Q: The target is a DUF2231 domain-containing protein.

Its sequence is: MPFPLTLGPTGTLQTSIFLSFAFTSAGLFTFVSPSHPDVFGLPAETTTPVWSLQGVRDLTMGVAYGLLAWQRNYAGTKALMTAHVITGVVDAAVVWEYGKKAKMWGHAAGTTVMATVVAGWWLNGGEGVHI

The starting minibinder is: DRIEELVEEIAEVMAELVEVIEENEDDDMSDEDQERMAELNARLAELITELGEEIQETGDEEDEGKYFFKVFFAFFLFFIKFQ

Predicted structure:
Amino acid sequence: MPFPLTLGPTGTLQTSIFLSFAFTSAGLFTFVSPSHPDVFGLPAETTTPVWSLQGVRDLTMGVAYGLLAWQRNYAGTKALMTAHVITGVVDAAVVWEYGKKAKMWGHAAGTTVMATVVAGWWLNGGEGVHI
Amino acid sequence: DRIEELVEEIAEVMAELVEVIEENEDDDMSDEDQERMAELNARLAELITELGEEIQETGDEEDEGKYFFKVFFAFFLFFIKFQ
Repeated sequence: MPFPLTLGPTGTLQTSIFLSFAFTSAGLFTFVSPSHPDVFGLPAETTTPVWSLQGVRDLTMGVAYGLLAWQRNYAGTKALMTAHVITGVVDAAVVWEYGKKAKMWGHAAGTTVMATVVAGWWLNGGEGVHI
Repeated sequence: DRIEELVEEIAEVMAELVEVIEENEDDDMSDEDQERMAELNARLAELITELGEEIQETGDEEDEGKYFFKVFFAFFLFFIKFQ
């Protein structure tokens, strides 16, 4: 019987913790390294204010995942991660259009991982996570 | 076992993605390299789906968390290179 991956409570908690750590780190990196928008795949001409706005997006998401993990709010993690796929798709499109096309594939890979996990939750009727 | 093989294959696909991206940082990617990247992304989705099927067959929800810890750790190392 073909079942896509459906994370249970333990897997969802670990996912939220790792996403919190990853995006908080990424967000903070933009502020301690303002001259490196190329790491995200953006053009070198990207100004510090624009780079900082991208950084605060990641920081906000990292904090959000951390708070959801602290509350053990797995339904919230499912909802936030589902919405966060939109960001991944749009970021890949922006990097492809205006940045380094090779870096677009990095964003695409990260988005693919997130989307696969999200698809598992929704295709199984959201059974993997309960409030 | 098969689950460990899938986790290793996922890590290898991610490593190859990084390698191809780093080789093409300064130039437009060829159509050939773009096609390879699309194949690697599709393979990544397939491997994650197969991992889910194998974990489902064990019926142990706690093992689910253990194996996705490894996958997300590999993803975190990948993400740092592109953050």

A: All structures and binding effects discussed here are inferred by computation, not measured.

Q: What does p.Phe72Met/p.Phe82Leu do to the binder?

A: Predicted binding is essentially unchanged, so the starting design remains the template, the design that further replacements build on. In binder helix 3, Phe72 lies against target Thr15 and Phe18, while methionine keeps only Phe18. Leu82 trades packing against target Lys103 for a backbone hydrogen bond to it. Both side chains stay hydrophobic, which may be why they are tolerated.

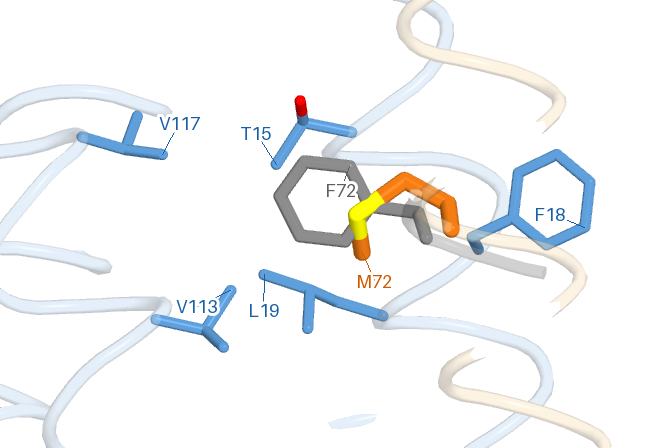
The p.Phe72Met site, with the old side chain gray, the new one orange, and target residues including Thr15 and Phe18 blue. Only one of the repeated predictions is pictured each time, with dashes for its possible hydrogen bonds; a bond that most other predictions lack is treated as absent in the text.

Q: How about p.Asp26Asn/p.Leu44Phe/p.Ala45Phe?

A: This variant is predicted to weaken binding. In the template, Leu44 of helix 2 rests on target Ala109 and Val113, Ala45 grazes target Thr112 and Thr116, and loop residue Asp26 just reaches target Lys100. Adjacent rings might crowd the target helix, but the variant cannot be placed reliably, so that is a guess.

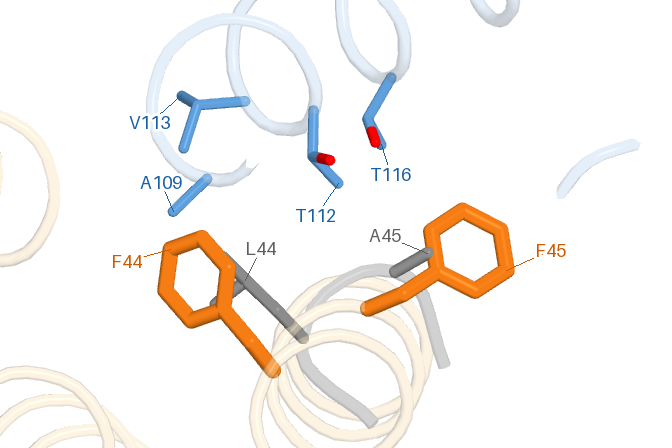
Replacements p.Leu44Phe/p.Ala45Phe beside target Ala109, Thr112, Val113 and Thr116.

Q: And p.Asn24Val/p.Met37Ile/p.Lys66Gln?

A: It is far less likely to bind, by the model. Binder Met37 in helix 2 originally covers target Trp105, whereas binder Asn24 only brushes target Ala102 and binder Lys66 has no lasting contact. Branched isoleucine may fit the indole less well than flexible methionine, though there is no dependable bound structure to confirm it.

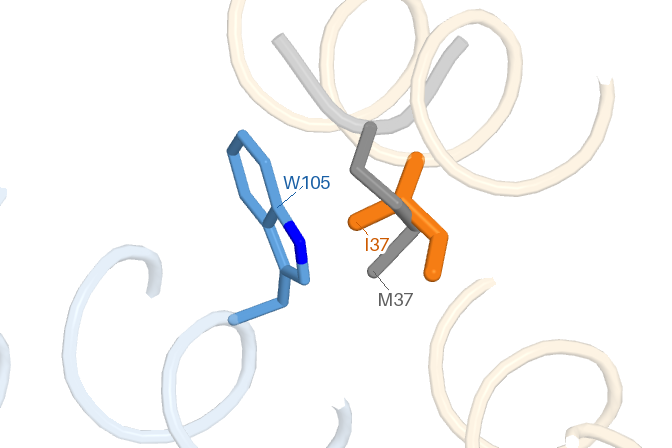
Replacement p.Met37Ile next to target Trp105.

Q: What happens with p.Gly52Gln/p.Gln56Ala/p.Phe68Val?

A: The modelled interaction gets stronger, and this variant becomes the template. In binder helix 2, Gly52 hardly reaches target Leu5, while glutamine supplies an amide that hydrogen-bonds to the backbone of target Thr116. Position 56 stays marginal. In helix 3, Val68 meets target Gln14, where the larger ring met Leu5 and Leu7. The added hydrogen bond plausibly helps, but the replacements cannot be credited separately.

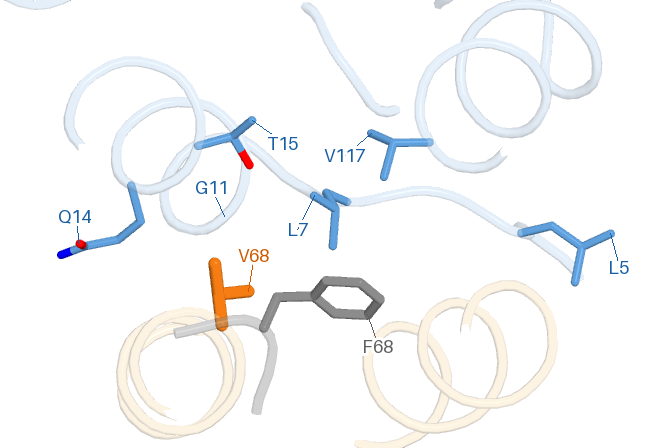
Replacement p.Phe68Val among target Leu5, Leu7 and Gln14.

Q: How does p.Leu44Phe/p.Glu61Met fare?

A: It is computed to be unfavorable. Binder Phe44 touches target Ala109 and Val113 just as leucine does, and Met61 in helix 3 drops faint contacts with target Pro9 and Thr10. Binder Gln52 also loses its bond to target Thr116. The ring finds no new partner, and its bulk may disturb how helix 2 sits.

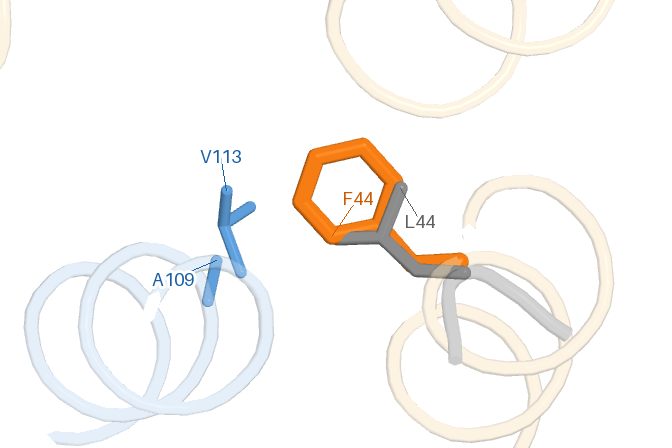
Replacement p.Leu44Phe with target Ala109 and Val113.

Q: What of p.Glu53Met/p.Glu64Arg?

A: Modelled binding holds about level, and the template stays. Met53 loosens a helix 2 contact with target Leu5. In helix 3, Glu64 hydrogen-bonds to the backbone of target Gly8 and Gly11, whereas arginine only skims that region. New contacts from binder Glu61 to target Thr10, including a hydrogen bond, may compensate.

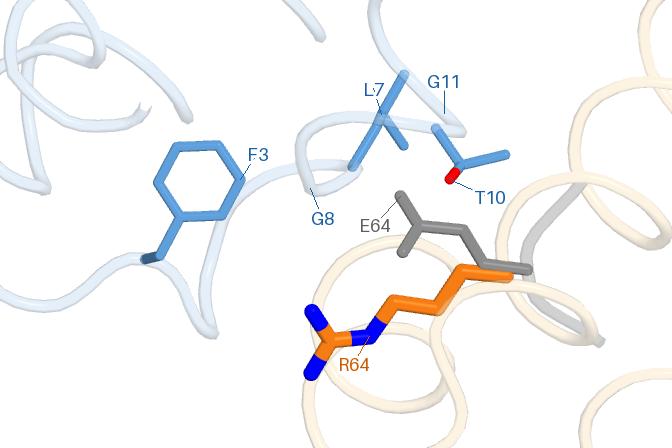
Replacement p.Glu64Arg near target Leu7, Gly8 and Gly11.

Q: What follows from p.Asn24Lys/p.Glu25Tyr/p.Asn41Val?

A: The set is computed to be roughly neutral and is not kept. In helix 2, binder Asn41 hydrogen-bonds to target Thr112 and the Ala109 backbone; valine packs against both instead and retains target Trp105. Loop residue Tyr25 gives up a salt bridge to target Lys103, but lies along target Lys100 and Lys103 and bonds to the target's Asp38 backbone. Position 24 remains peripheral. The exchanges seem to balance.

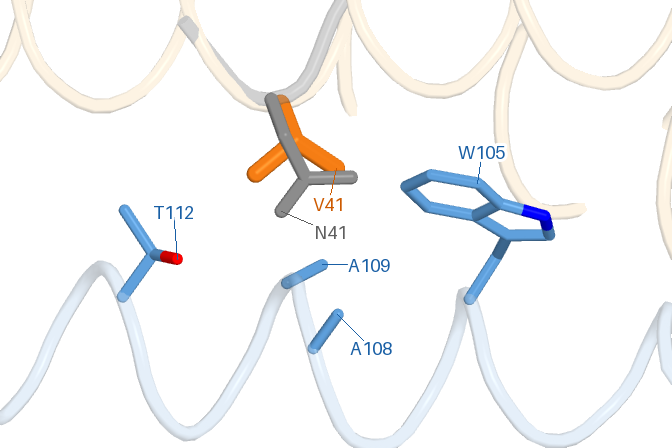
Replacement p.Asn41Val facing target Trp105, Ala108, Ala109 and Thr112.

Q: And p.Glu57Ala/p.Gln83His?

A: This pair is predicted to strengthen binding and joins the template. Neither original residue engages the target consistently. Now Ala57 in helix 2 touches target Phe3, while His83 at the binder's C-terminus sits against target Ala26 and Phe40 and hydrogen-bonds to target Asp58. A ring with polar nitrogens seems suited to that mixed surface, although either replacement could contribute.

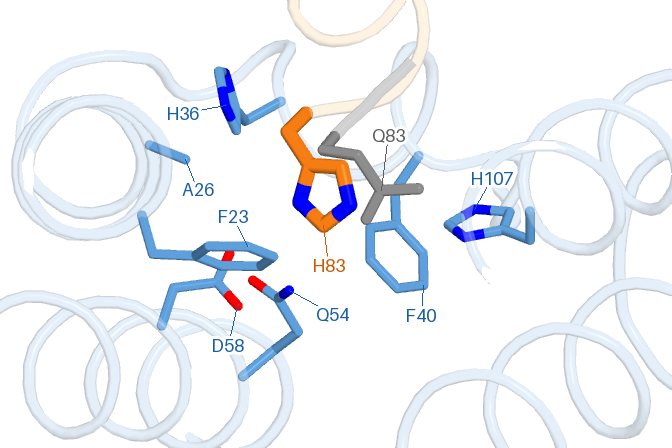
Replacement p.Gln83His among target Ala26, Phe40 and Asp58.

Q: What does p.Ala45Arg/p.Glu64Leu/p.Lys81Glu do?

A: It is predicted to diminish binding sharply. Binder Arg45 reaches target Thr112, but the Leu64 side chain cannot hydrogen-bond to target Gly8 and Gly11, and Glu81 in helix 3 loses a backbone bond to target Lys103. The binder shifts, giving up packing at target Trp105, Ala109 and Val113. Since the Arg64 variant tolerates losing the glycine bonds, this wider disruption may matter more.

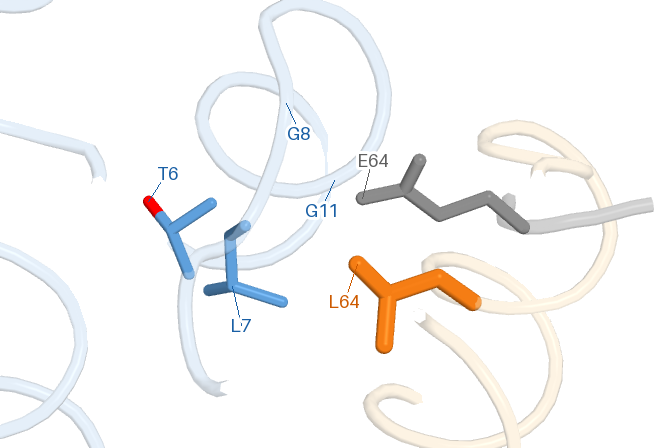
Replacement p.Glu64Leu beside target Thr6, Leu7, Gly8 and Gly11.

Q: How about p.Leu44Thr/p.Glu64Lys?

A: The modelled interaction gets weaker. Smaller and more polar than leucine, binder Thr44 leaves target Ala109 and scarcely meets Val113. Binder Lys64 lacks glutamate's bonds to the target glycines, and binder Asn41 also lets go of target Ala109. Despite some new contacts elsewhere, poorer coverage of this hydrophobic patch is a plausible cost.

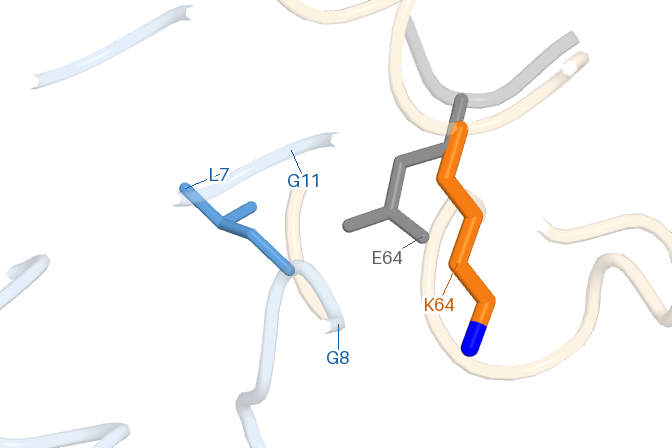
Replacement p.Glu64Lys with target Leu7, Gly8 and Gly11.

Q: What is the effect of p.Ile21Leu/p.Glu25Leu/p.Val68Leu?

A: It is computed to be strongly unfavorable. Ile21 in binder helix 1 nestles against target Ala102, Lys103 and Trp105, while its isomer leucine makes only glancing contact. Leu25 cannot form the salt bridge to target Lys103. Binder Leu68 moves from target Gln14 to Gly11, Val117 and Trp121, and binder Gln52 loses its bond to target Thr116. Shape and charge may both be involved.

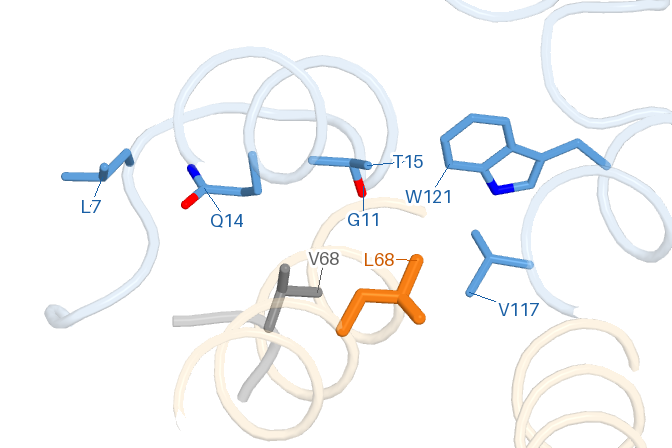
Replacement p.Val68Leu among target Gly11, Gln14, Val117 and Trp121.

Q: And p.Asn41Val/p.Ile48Val/p.Gly65Arg?

A: This variant is more likely to bind, by the model, and becomes the template. Binder Val41 again swaps hydrogen bonds for packing, against target Trp105, Ala109 and Thr112. Val48, also in helix 2, keeps isoleucine's partners, target Val113 and Thr116. In helix 3, Arg65 extends along target Thr10 and Gln14, which glycine hardly reaches. Val41 also appears in a neutral variant, so arginine's reach is an appealing explanation, but it is not isolated.

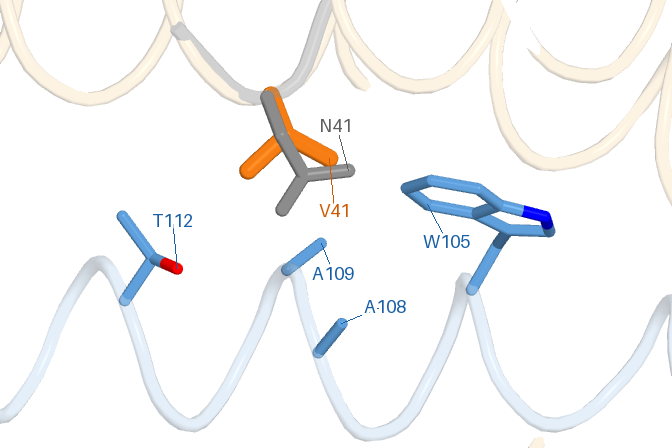
Replacement p.Asn41Val alongside target Trp105, Ala109 and Thr112.

Q: What about p.Gln34Leu/p.Ala45Ile/p.Glu61Met?

A: Binding is predicted to weaken greatly. The original binder residues make only light contacts: Gln34 in helix 2 with target Trp96 and Trp105, Ala45 with target Thr112 and Thr116, and Glu61 with target Thr10. No trustworthy placement emerges, so contacts cannot explain the loss, though position 45 may have little room.

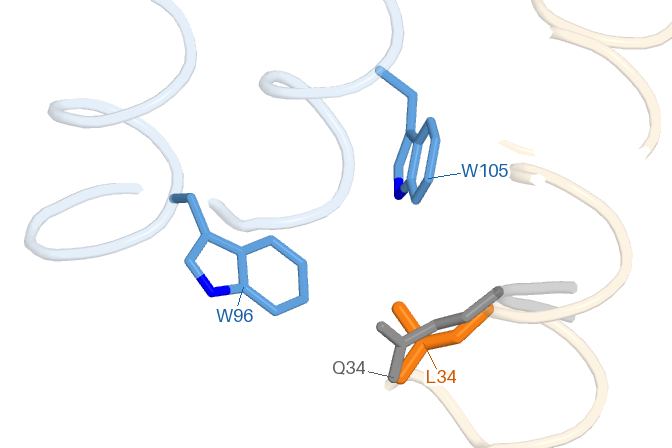
Replacement p.Gln34Leu near target Trp96 and Trp105.

Q: How does p.Phe72Met/p.Phe82His compare with the template?

A: The modelled interaction gets much weaker. Binder Met72 again keeps target Phe18 but not Thr15. Binder Phe82 presses against target Lys103 and Gly106, whereas the more polar histidine only grazes the area, and binder Ile21 loses target Trp105. Because Met72 is tolerated alongside Leu82 on the starting design, suspicion falls on His82.

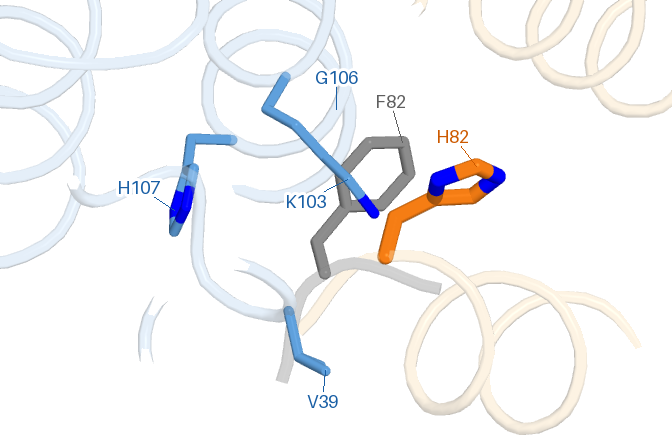
Replacement p.Phe82His beside target Val39, Lys103, Gly106 and His107.

Q: And p.Ile80Met/p.Phe82His?

A: This is predicted to diminish binding greatly. In helix 3, Met80 loses isoleucine's faint touch on target Val39, and His82 has no persistent partner. Binder Ile21 and Glu25 stop packing against target Trp105 and Lys100, respectively. The recurrence suggests that a hydrophobic residue at 82 helps seat this end of the binder.

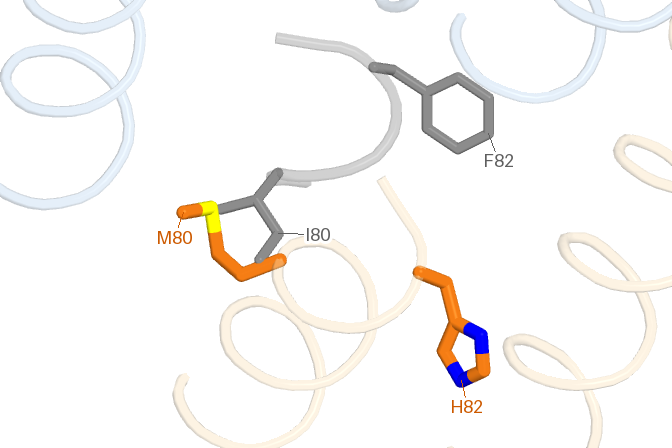
Replacements p.Ile80Met/p.Phe82His, with the old binder laid onto the new pose and no target residue close enough to draw.

Q: What comes of p.Gln34His/p.Phe69Gly/p.Phe72Met?

A: Predicted binding is about the same, so the template stands. Binder His34 packs against target Trp96 and Trp105 and hydrogen-bonds to the latter, although binder Met29 loses that tryptophan. Removing the Phe69 ring from helix 3 costs no stable target contact, and Met72 covers target Thr15, Phe18 and Leu19. Methionine again appears acceptable there.

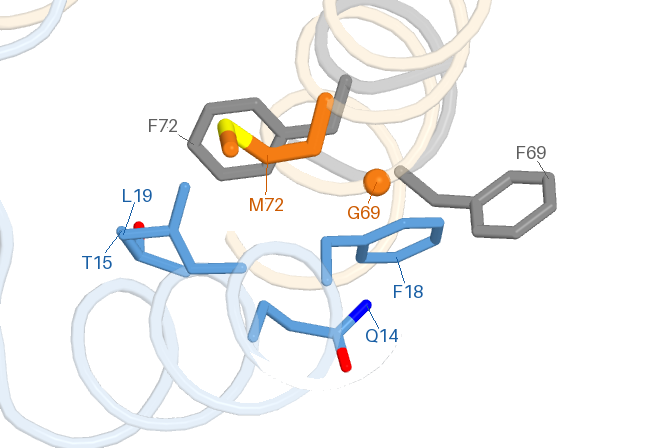
Replacements p.Phe69Gly/p.Phe72Met with target Gln14, Thr15, Phe18 and Leu19.

Q: Which design is best overall?

A: The one carrying p.Asn41Val/p.Ile48Val/p.Gly52Gln/p.Gln56Ala/p.Glu57Ala/p.Gly65Arg/p.Phe68Val/p.Gln83His. By the model, it is far more likely to bind than the starting design.

Its sequence is: DRIEELVEEIAEVMAELVEVIEENEDDDMSDEDQERMAELVARLAELVTELQEEIAATGDEEDERKYVFKVFFAFFLFFIKFH

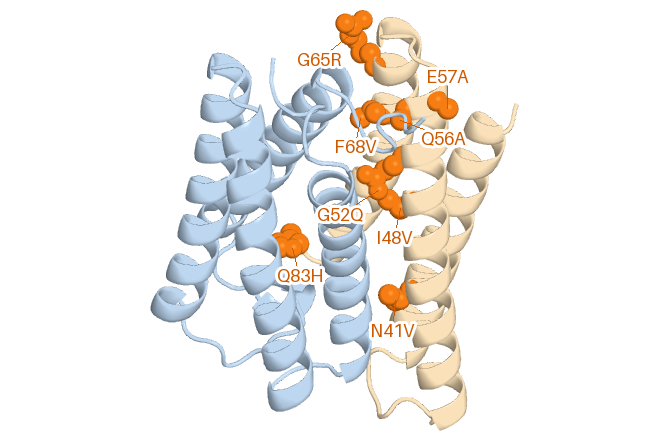
The whole final complex, with the target pale blue, the binder pale orange, and side chains that differ from the start as orange spheres.

Q: What does this target want from a binder?

A: The predictions favor closely fitted hydrophobic side chains. Binder Ile21, Met29, Met37, Ala38 and Val41 surround target Trp105, while binder Leu44 and Val48 cover target Val113. Binder phenylalanines 72, 75, 76 and 79 line the target helix from Thr15 to Ala26, and 78 and 82 lie over target Gly106. Methionine at 72 and leucine at 82 appear tolerable.

Around that core, they favor polar residues with specific partners: Glu25 for target Lys100 and Lys103, Gln52 for target Thr6 and the Thr116 backbone, Glu64 for the target's Gly8 and Gly11 backbone, Arg65 for target Thr10 and Gln14, and His83 for target Phe40 and Asp58.

They disfavor variants with bulk at binder position 45, phenylalanine or threonine at 44, histidine at 82, or methionine at 61. The sets containing Ile37 or Leu21, Leu25 and Leu68 also fare badly. Every variant combines replacements, so each single-position preference remains an inference.